Researcher: A leucine flanked by polar and charged side chains marks this site, on a helix of bacterial inorganic pyrophosphatase.

The target sequence is: MRLDKIPAGENPPGDINVVIEVPVRSDPVKYEMDKESGAMVVDRILGTSMHYPVNYGFIPNTLGGDGDPIDVMVVSDIPINSGAVIAVRPIGVMMMTDDGGVDEKILAVPASRINPAYDEYQNFEDLPQPLREQIEHFFSHYKDLENGKWAKVSGWEGPEAAGDIIMAGIAQHETMELVAKQRDKRKGGGPGDQAGPAANDGPDTQRRQMP

The starting minibinder, 94 residues long, is: MSFLKKLFKAAEKVSERKGNPEGLEDIKEFQQFIEKAKAKGRPVVLGGKAFYPEQLEKDLSKEDRAAVLKLFKEVFAGVYSPEEFEEITKAALQ

Predicted starting complex, target first:
Amino acid sequence: MRLDKIPAGENPPGDINVVIEVPVRSDPVKYEMDKESGAMVVDRILGTSMHYPVNYGFIPNTLGGDGDPIDVMVVSDIPINSGAVIAVRPIGVMMMTDDGGVDEKILAVPASRINPAYDEYQNFEDLPQPLREQIEHFFSHYKDLENGKWAKVSGWEGPEAAGDIIMAGIAQHETMELVAKQRDKRKGGGPGDQAGPAANDGPDTQRRQMP
Amino acid sequence: MSFLKKLFKAAEKVSERKGNPEGLEDIKEFQQFIEKAKAKGRPVVLGGKAFYPEQLEKDLSKEDRAAVLKLFKEVFAGVYSPEEFEEITKAALQ
């Protein structure tokens, strides 16, 4: 898969692409796409026995404040396979922090051309309350059995706030492309320099290496 | 004239004085990056803060100027000496 060839969306922020990493109702395997190879890699097997309450993935060609692409929860009754690209419409954002800092998660539904069953969903408040509570519970607790990891959900914001986050993530990726281009002109890179635009050294990468 | 335009003008003068055509080309690329976002009605991120290009054409707060300067120094790392960055910054603040 050529992630650099998948646009962030046909019409951001209201029509964006999500690369699915974890299907809804999956066992708690944290799949994570390796951005260099395009392979879907097992990052870790989580300690929790809970299943993912939504399809979960990221928007290609975006960067959040943590150096990773913007995370998206995609609501669908049907599981969407790991590695699939789906067009979605954002309807809100779950505000949260974790041991790595700010970690907001976009809430989205399939675009109408993919599945019109969700056309009536315009805001996070349109989700059934039990599903919204399951999402909050899962992301508040899914790291509880992992030493040194935590997460806290502080609330929800509407689709306008979600759109602002998406557009900022697209813009950040474009800024970092500019910076990388300028640096490439001036240096050949030293041995041991970071390969690619971001280092993967966060707490979510791997507790099994225990540095 | 906006802070960002003053930065570009000061940087152009320094690059012309020292005969640095790569520096002048880098300034043009940065300007084009901003103009592309403006044409699309999209924000840019400078120094960790998001700006719509219209905001960059107005007087900036001290905090906003610091964000713009942070990215400017990152983009032009290795192009200007510390003394030249100081000269450029001072000119842009006038």

How do they meet?

Modeller: That leucine is the target's L178, and the binder lies along its helix from M167 to R186, mainly using helices 2 and 4 and strand 1. Every structure and outcome here comes from computing and comparing predicted complexes, and none is measured.

Researcher: The first trial is E29F, in binder helix 2. The glutamate forms salt bridges with target K181 and K185 and a hydrogen bond to Q182. What happens?

Modeller: The substitution is predicted to destabilize the complex greatly, so the starting design remains the current lead. The variant cannot be placed reliably on the target. Presumably a bulky, uncharged ring is a poor replacement for a carboxylate beside lysines.

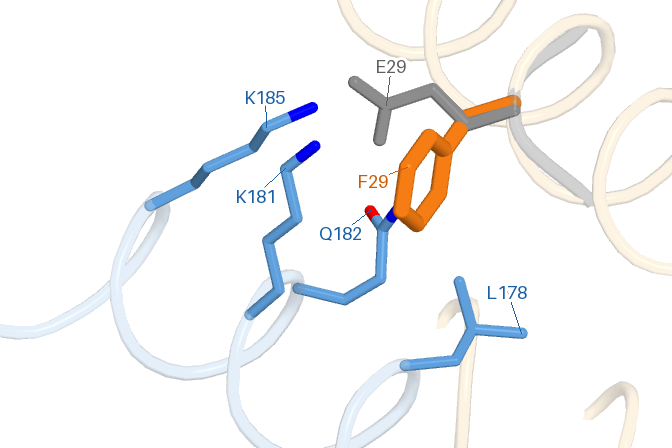
E29F laid onto the earlier design's pose, with the old side chain gray, the new one orange and target L178, K181, Q182 and K185 blue. Only one of the repeated predictions is pictured each time, with dashes for its possible hydrogen bonds; some don't hold up in repeat predictions, and the text doesn't count them.

Researcher: In binder helix 4, E74 rests against target V179. What does E74K do?

Modeller: Predicted affinity decreases sharply, and the substitution is dropped. The lysine only grazes target R183 and R186, which probably repel its positive charge. A new salt bridge from binder R42 to target E174 does not compensate.

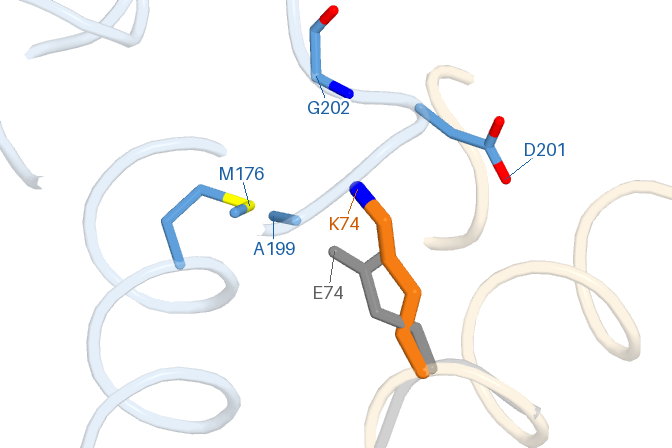
E74K, with the old binder laid onto the new pose, near target M176, A199, D201 and G202.

Researcher: Next door, V75 contacts target Q182, and its backbone hydrogen-bonds to R186. What about V75L?

Modeller: This is expected to be a much stronger binder and becomes the current lead. L75 keeps those contacts and also reaches target L178 and V179, so the longer side chain probably covers this hydrophobic patch more fully. Elsewhere, binder E29 settles against target L178 and K181, and binder V45 against A168, while binder F30 eases away from L178.

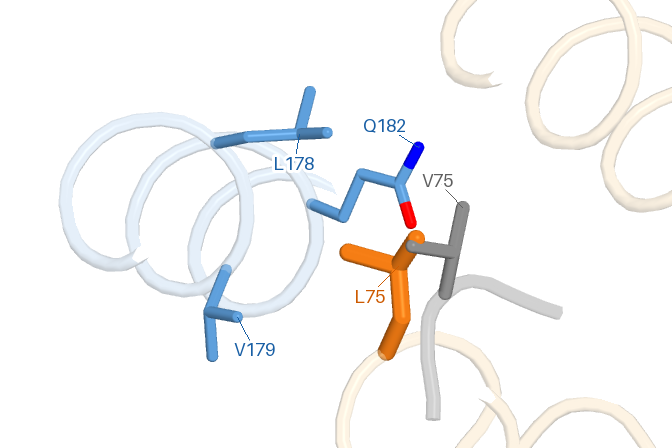
V75L beside target L178, V179 and Q182.

Researcher: Binder F33, in helix 2, lies across target E174, T175 and L178. How does F33E fare?

Modeller: It is far less likely to bind, by the model, and is set aside. No dependable bound arrangement emerges. The likely cost is removing a broad nonpolar surface while bringing a negative charge close to target E174.

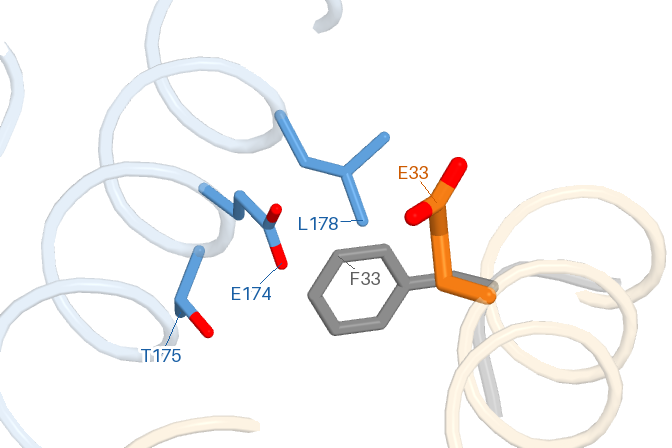
F33E with target E174, T175 and L178.

Researcher: And F76W, in helix 4, where the binder's phenylalanine just brushes target R186?

Modeller: Predicted affinity is essentially unchanged, so F76 stays. The tryptophan makes no lasting contact with the target. Binder F30 regains target L178, while binder L71 loses T175 and binder L75 loses L178 and Q182. The larger ring seems to rearrange its neighbours without net benefit.

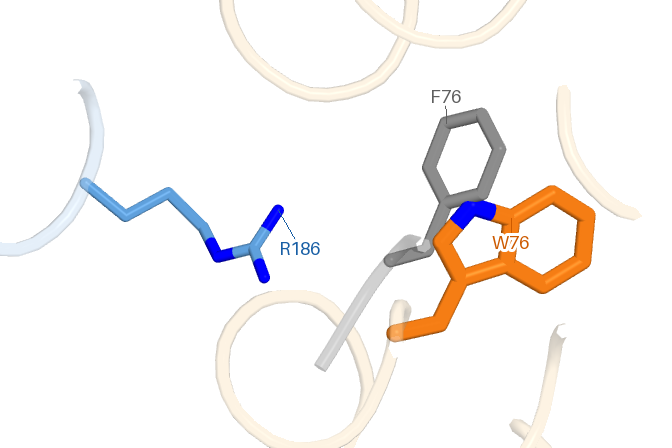
F76W near target R186.

Researcher: Back at binder E74, which leans on target V179, what comes of E74V?

Modeller: It is expected to bind about as well as the current lead and is not adopted. Valine still meets V179, though binder L75 loses target Q182. The negative charge looks dispensable here, which suggests that lysine's trouble comes from adding a positive one.

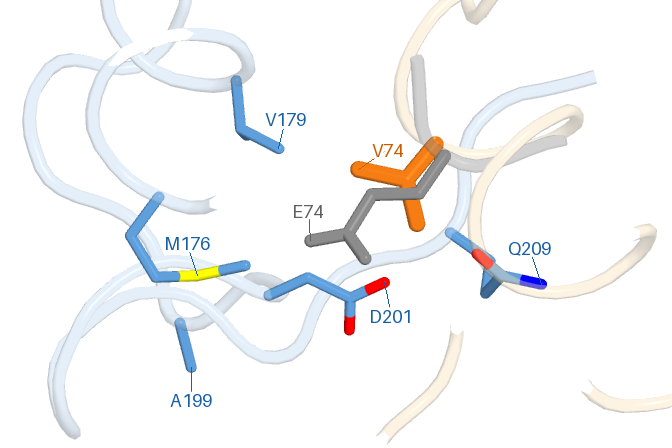
E74V among target M176, V179, A199, D201 and Q209.

Researcher: Binder D26, in helix 2, sits against target Q182 and forms salt bridges with K185 and R186. What follows from D26G?

Modeller: The predicted stability of the complex hardly moves, and D26 is retained. Glycine only skims Q182. Binder E29 loses its packing against target L178 and K181, as does binder P43 against M167. However, binder E25 now pairs with target K185, which may cover for the missing aspartate.

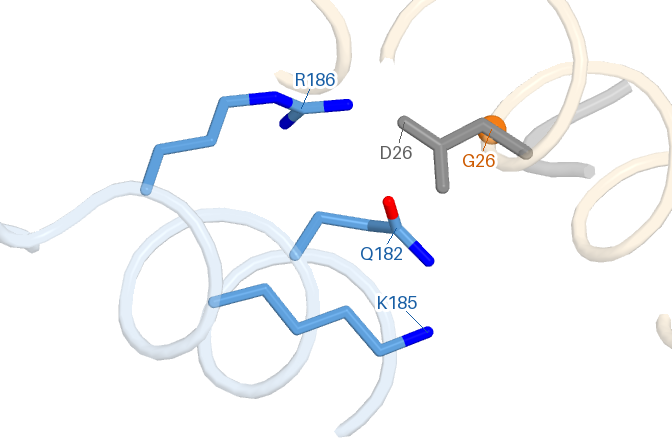
D26G facing target Q182, K185 and R186.

Researcher: In the current lead, binder E29 lies against target L178 and K181, besides bonding with K181, K185 and Q182. What is the effect of E29A?

Modeller: A weaker binder is expected, so the glutamate stays. Alanine manages only a glancing contact with Q182. Binder E25 again picks up target K185, but that apparently cannot replace the reach and charge of E29.

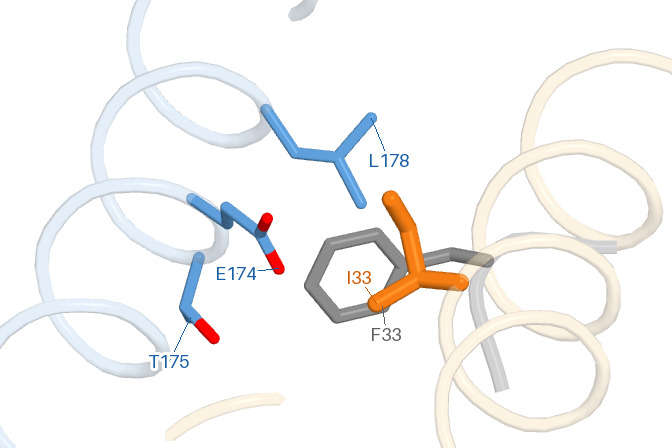
E29A with target L178, K181, Q182 and K185.

Researcher: E29Q puts an amide in place of the carboxylate that pairs with those lysines. How does it compare?

Modeller: Predicted affinity decreases, and the current lead stands. Glutamine preserves the hydrogen bond to target Q182, but neither the salt bridges nor the packing. Since it is nearly the same size as glutamate, negative charge is probably what matters, consistent with the alanine and phenylalanine results.

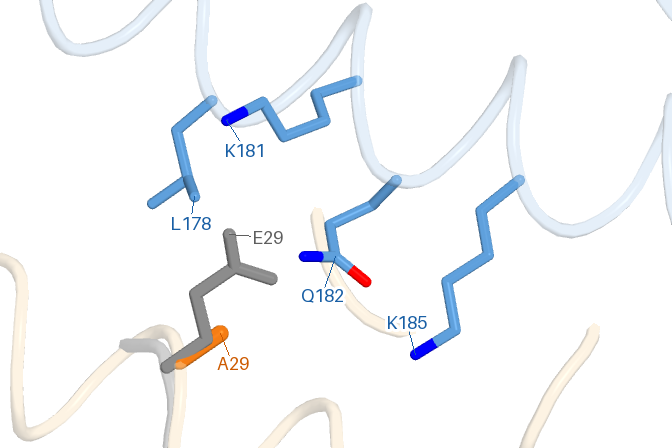
E29A in close-up, with target L178, K181, Q182 and K185.



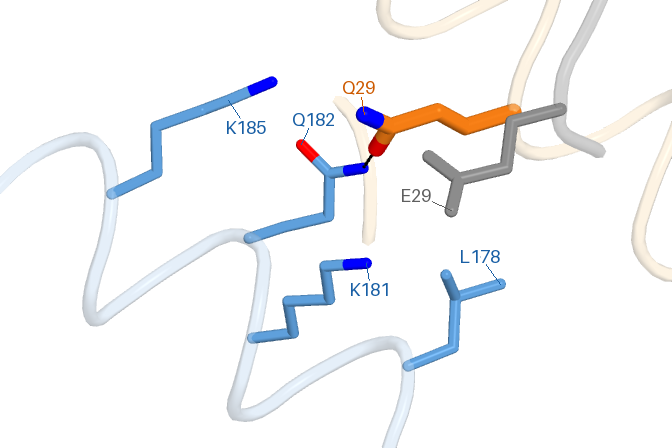
E29Q with target L178, K181, Q182 and K185.

Researcher: What if binder E74, against target V179, becomes leucine through E74L?

Modeller: By the model, binding is about as likely as before, and the substitution is not kept. Leucine holds the V179 contact, while binder L75 slips off target Q182. As with valine, a more hydrophobic side chain seems to earn nothing extra here.

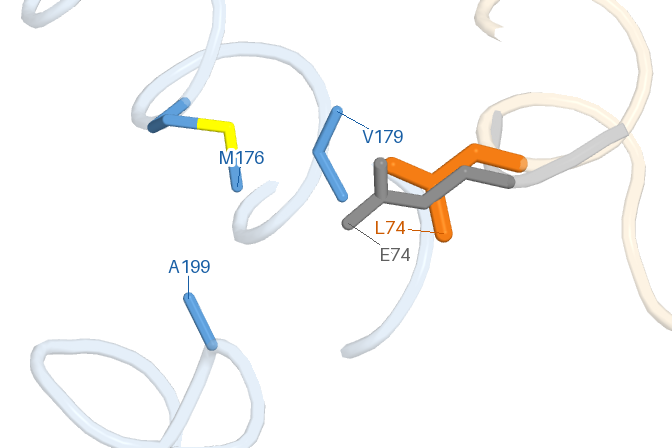
E74L near target M176, V179 and A199.

Researcher: D26T replaces the binder aspartate that touches target Q182 and pairs with K185 and R186. What is predicted?

Modeller: There is little change in predicted affinity, so the current lead keeps D26. Threonine nestles against Q182 and hydrogen-bonds to it, without the salt bridges. Binder E29 also loses its packing against target L178 and K181 and its bridge to K181. Together with glycine, this suggests that the charge at position 26 is optional, and that E29 can spare some of its contacts.

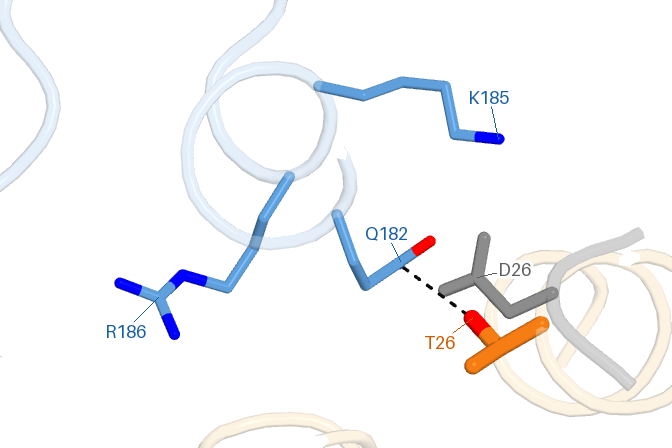
D26T beside target Q182, K185 and R186.

Researcher: On binder strand 2, A50 makes only faint contact with target A168. What does A50V bring?

Modeller: It is predicted to stabilize the complex, and it joins V75L in the current lead. Valine still scarcely reaches A168, and binder L75 loses its contact with target Q182, so the contacts do not explain the gain. Valine generally suits strands and might steady this part of the fold, but that is conjecture.

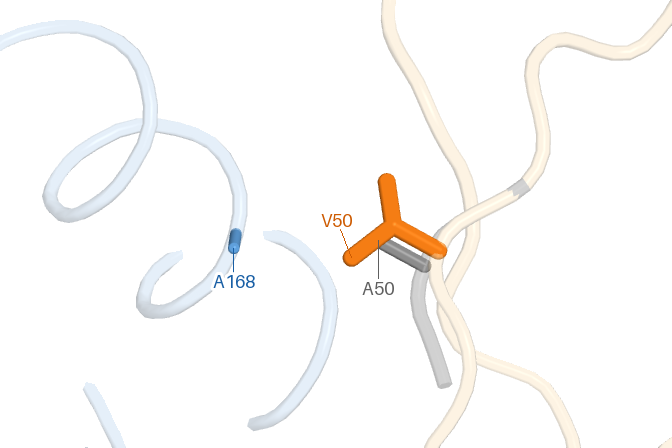
A50V next to target A168.

Researcher: Binder L93, in helix 5, has no persistent contact with the target. How does L93E turn out?

Modeller: The variant is expected to be neither stronger nor weaker to any real degree, and L93 remains. Glutamate finds no steady partner either, probably because this end of the binder lies away from the site.

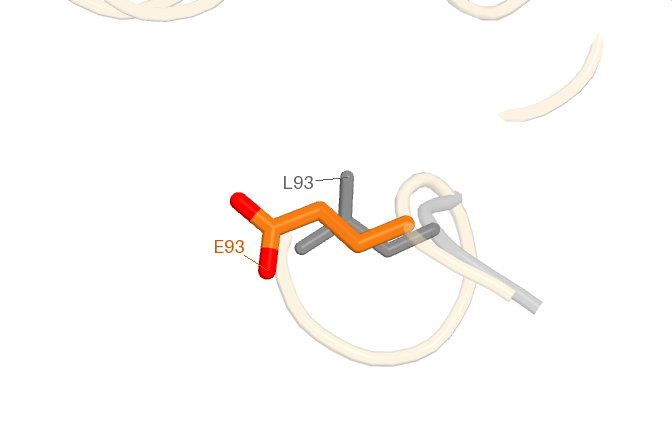
L93E, with no target residue close enough to be drawn.

Researcher: In helix 4, binder L71 presses against target T175. What about L71R?

Modeller: Predicted affinity decreases steeply, so leucine stays. Arginine touches both T175 and V179, and binder R42 gains a salt bridge to target E174, which shows that added contacts need not help. A plausible reason is the cost of partly burying a charge where a nonpolar side chain sat.

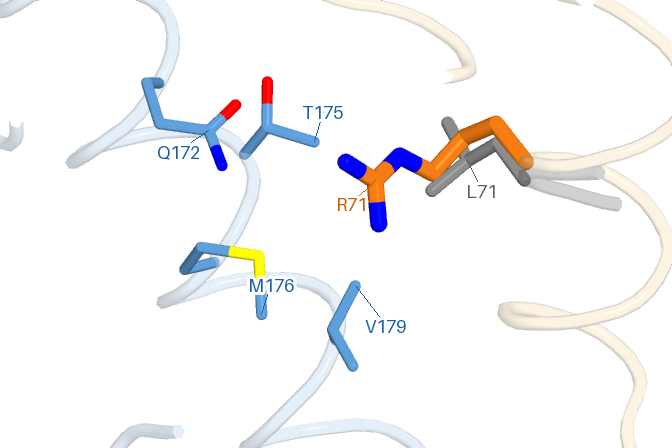
L71R among target Q172, T175, M176 and V179.

Researcher: Binder E22, in helix 2, lightly touches target R186. What happens with E22I?

Modeller: Modelled affinity stays about level, and the substitution is left out. Isoleucine makes the same marginal contact with R186. The position is probably too peripheral for either side chain to matter much.

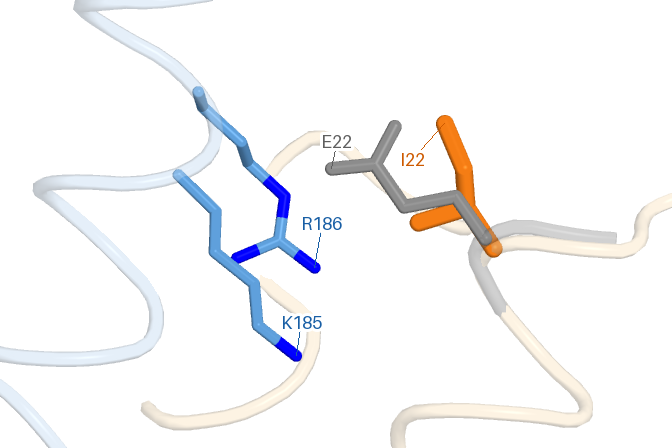
E22I near target K185 and R186.

Researcher: On the same binder helix, F30 now only grazes target L178. How does F30W do?

Modeller: The complex is predicted to be about equally stable, so the current lead is unchanged. Tryptophan spreads over target T175, L178, V179 and Q182 and hydrogen-bonds to Q182, which also gains a backbone hydrogen bond with binder D26. Meanwhile, binder L71 loses target T175, and binder E74 loses V179 and a salt bridge to R183. The large ring appears to displace about as much as it adds.

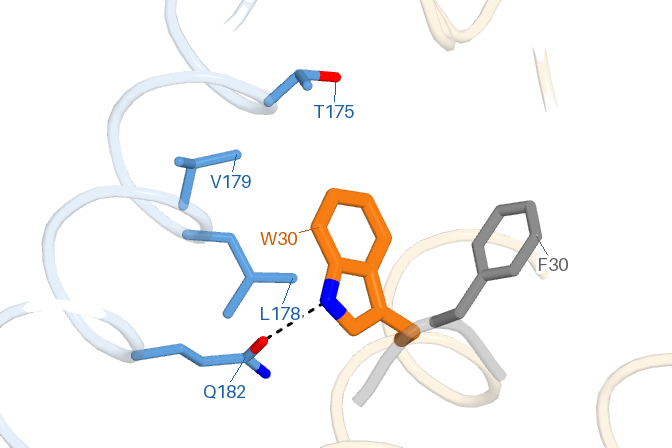
F30W with target T175, L178, V179 and Q182.

Researcher: Which design comes out best overall?

Modeller: The one carrying V75L/A50V. It is expected to be a much stronger binder than the starting design, and its interface is predicted with confidence.

Its sequence is: MSFLKKLFKAAEKVSERKGNPEGLEDIKEFQQFIEKAKAKGRPVVLGGKVFYPEQLEKDLSKEDRAAVLKLFKELFAGVYSPEEFEEITKAALQ

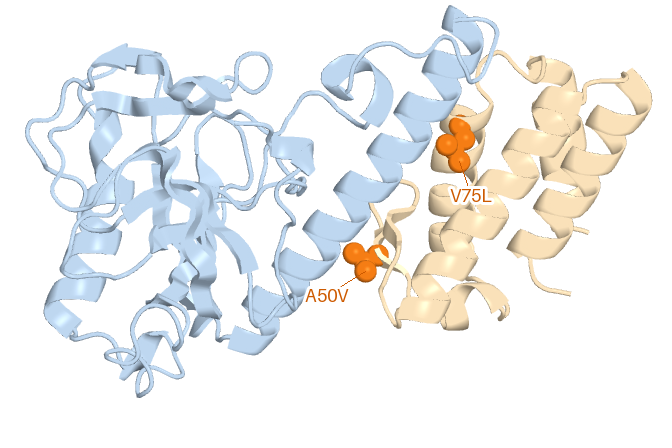
The whole final complex, with the target pale blue, the binder pale orange and the side chains of V75L/A50V as orange spheres.

Researcher: So what does this target want from a binder?

Modeller: The predictions favor nonpolar cover over target T175, L178 and V179. On the binder, that means leucine at 71, leucine rather than valine at 75, and phenylalanine at 33. Hydrophobicity alone seems insufficient at 33, since the trial of F33I is also predicted to destabilize the complex greatly and yields no reliable placement. They also favor glutamate at 29, facing target K181 and K185, and valine at 50, for reasons that remain unclear. Binder R42, P43 and V45 cover the stretch from target M167 to T175, though no trial tests them.

Binder positions 22, 26, 30, 76 and 93 tolerate the substitutions tried, and 74 accepts glutamate, valine or leucine. The predictions argue against positive charge at 71 or 74, losing the negative charge at 29, and giving up the aromatic ring at 33.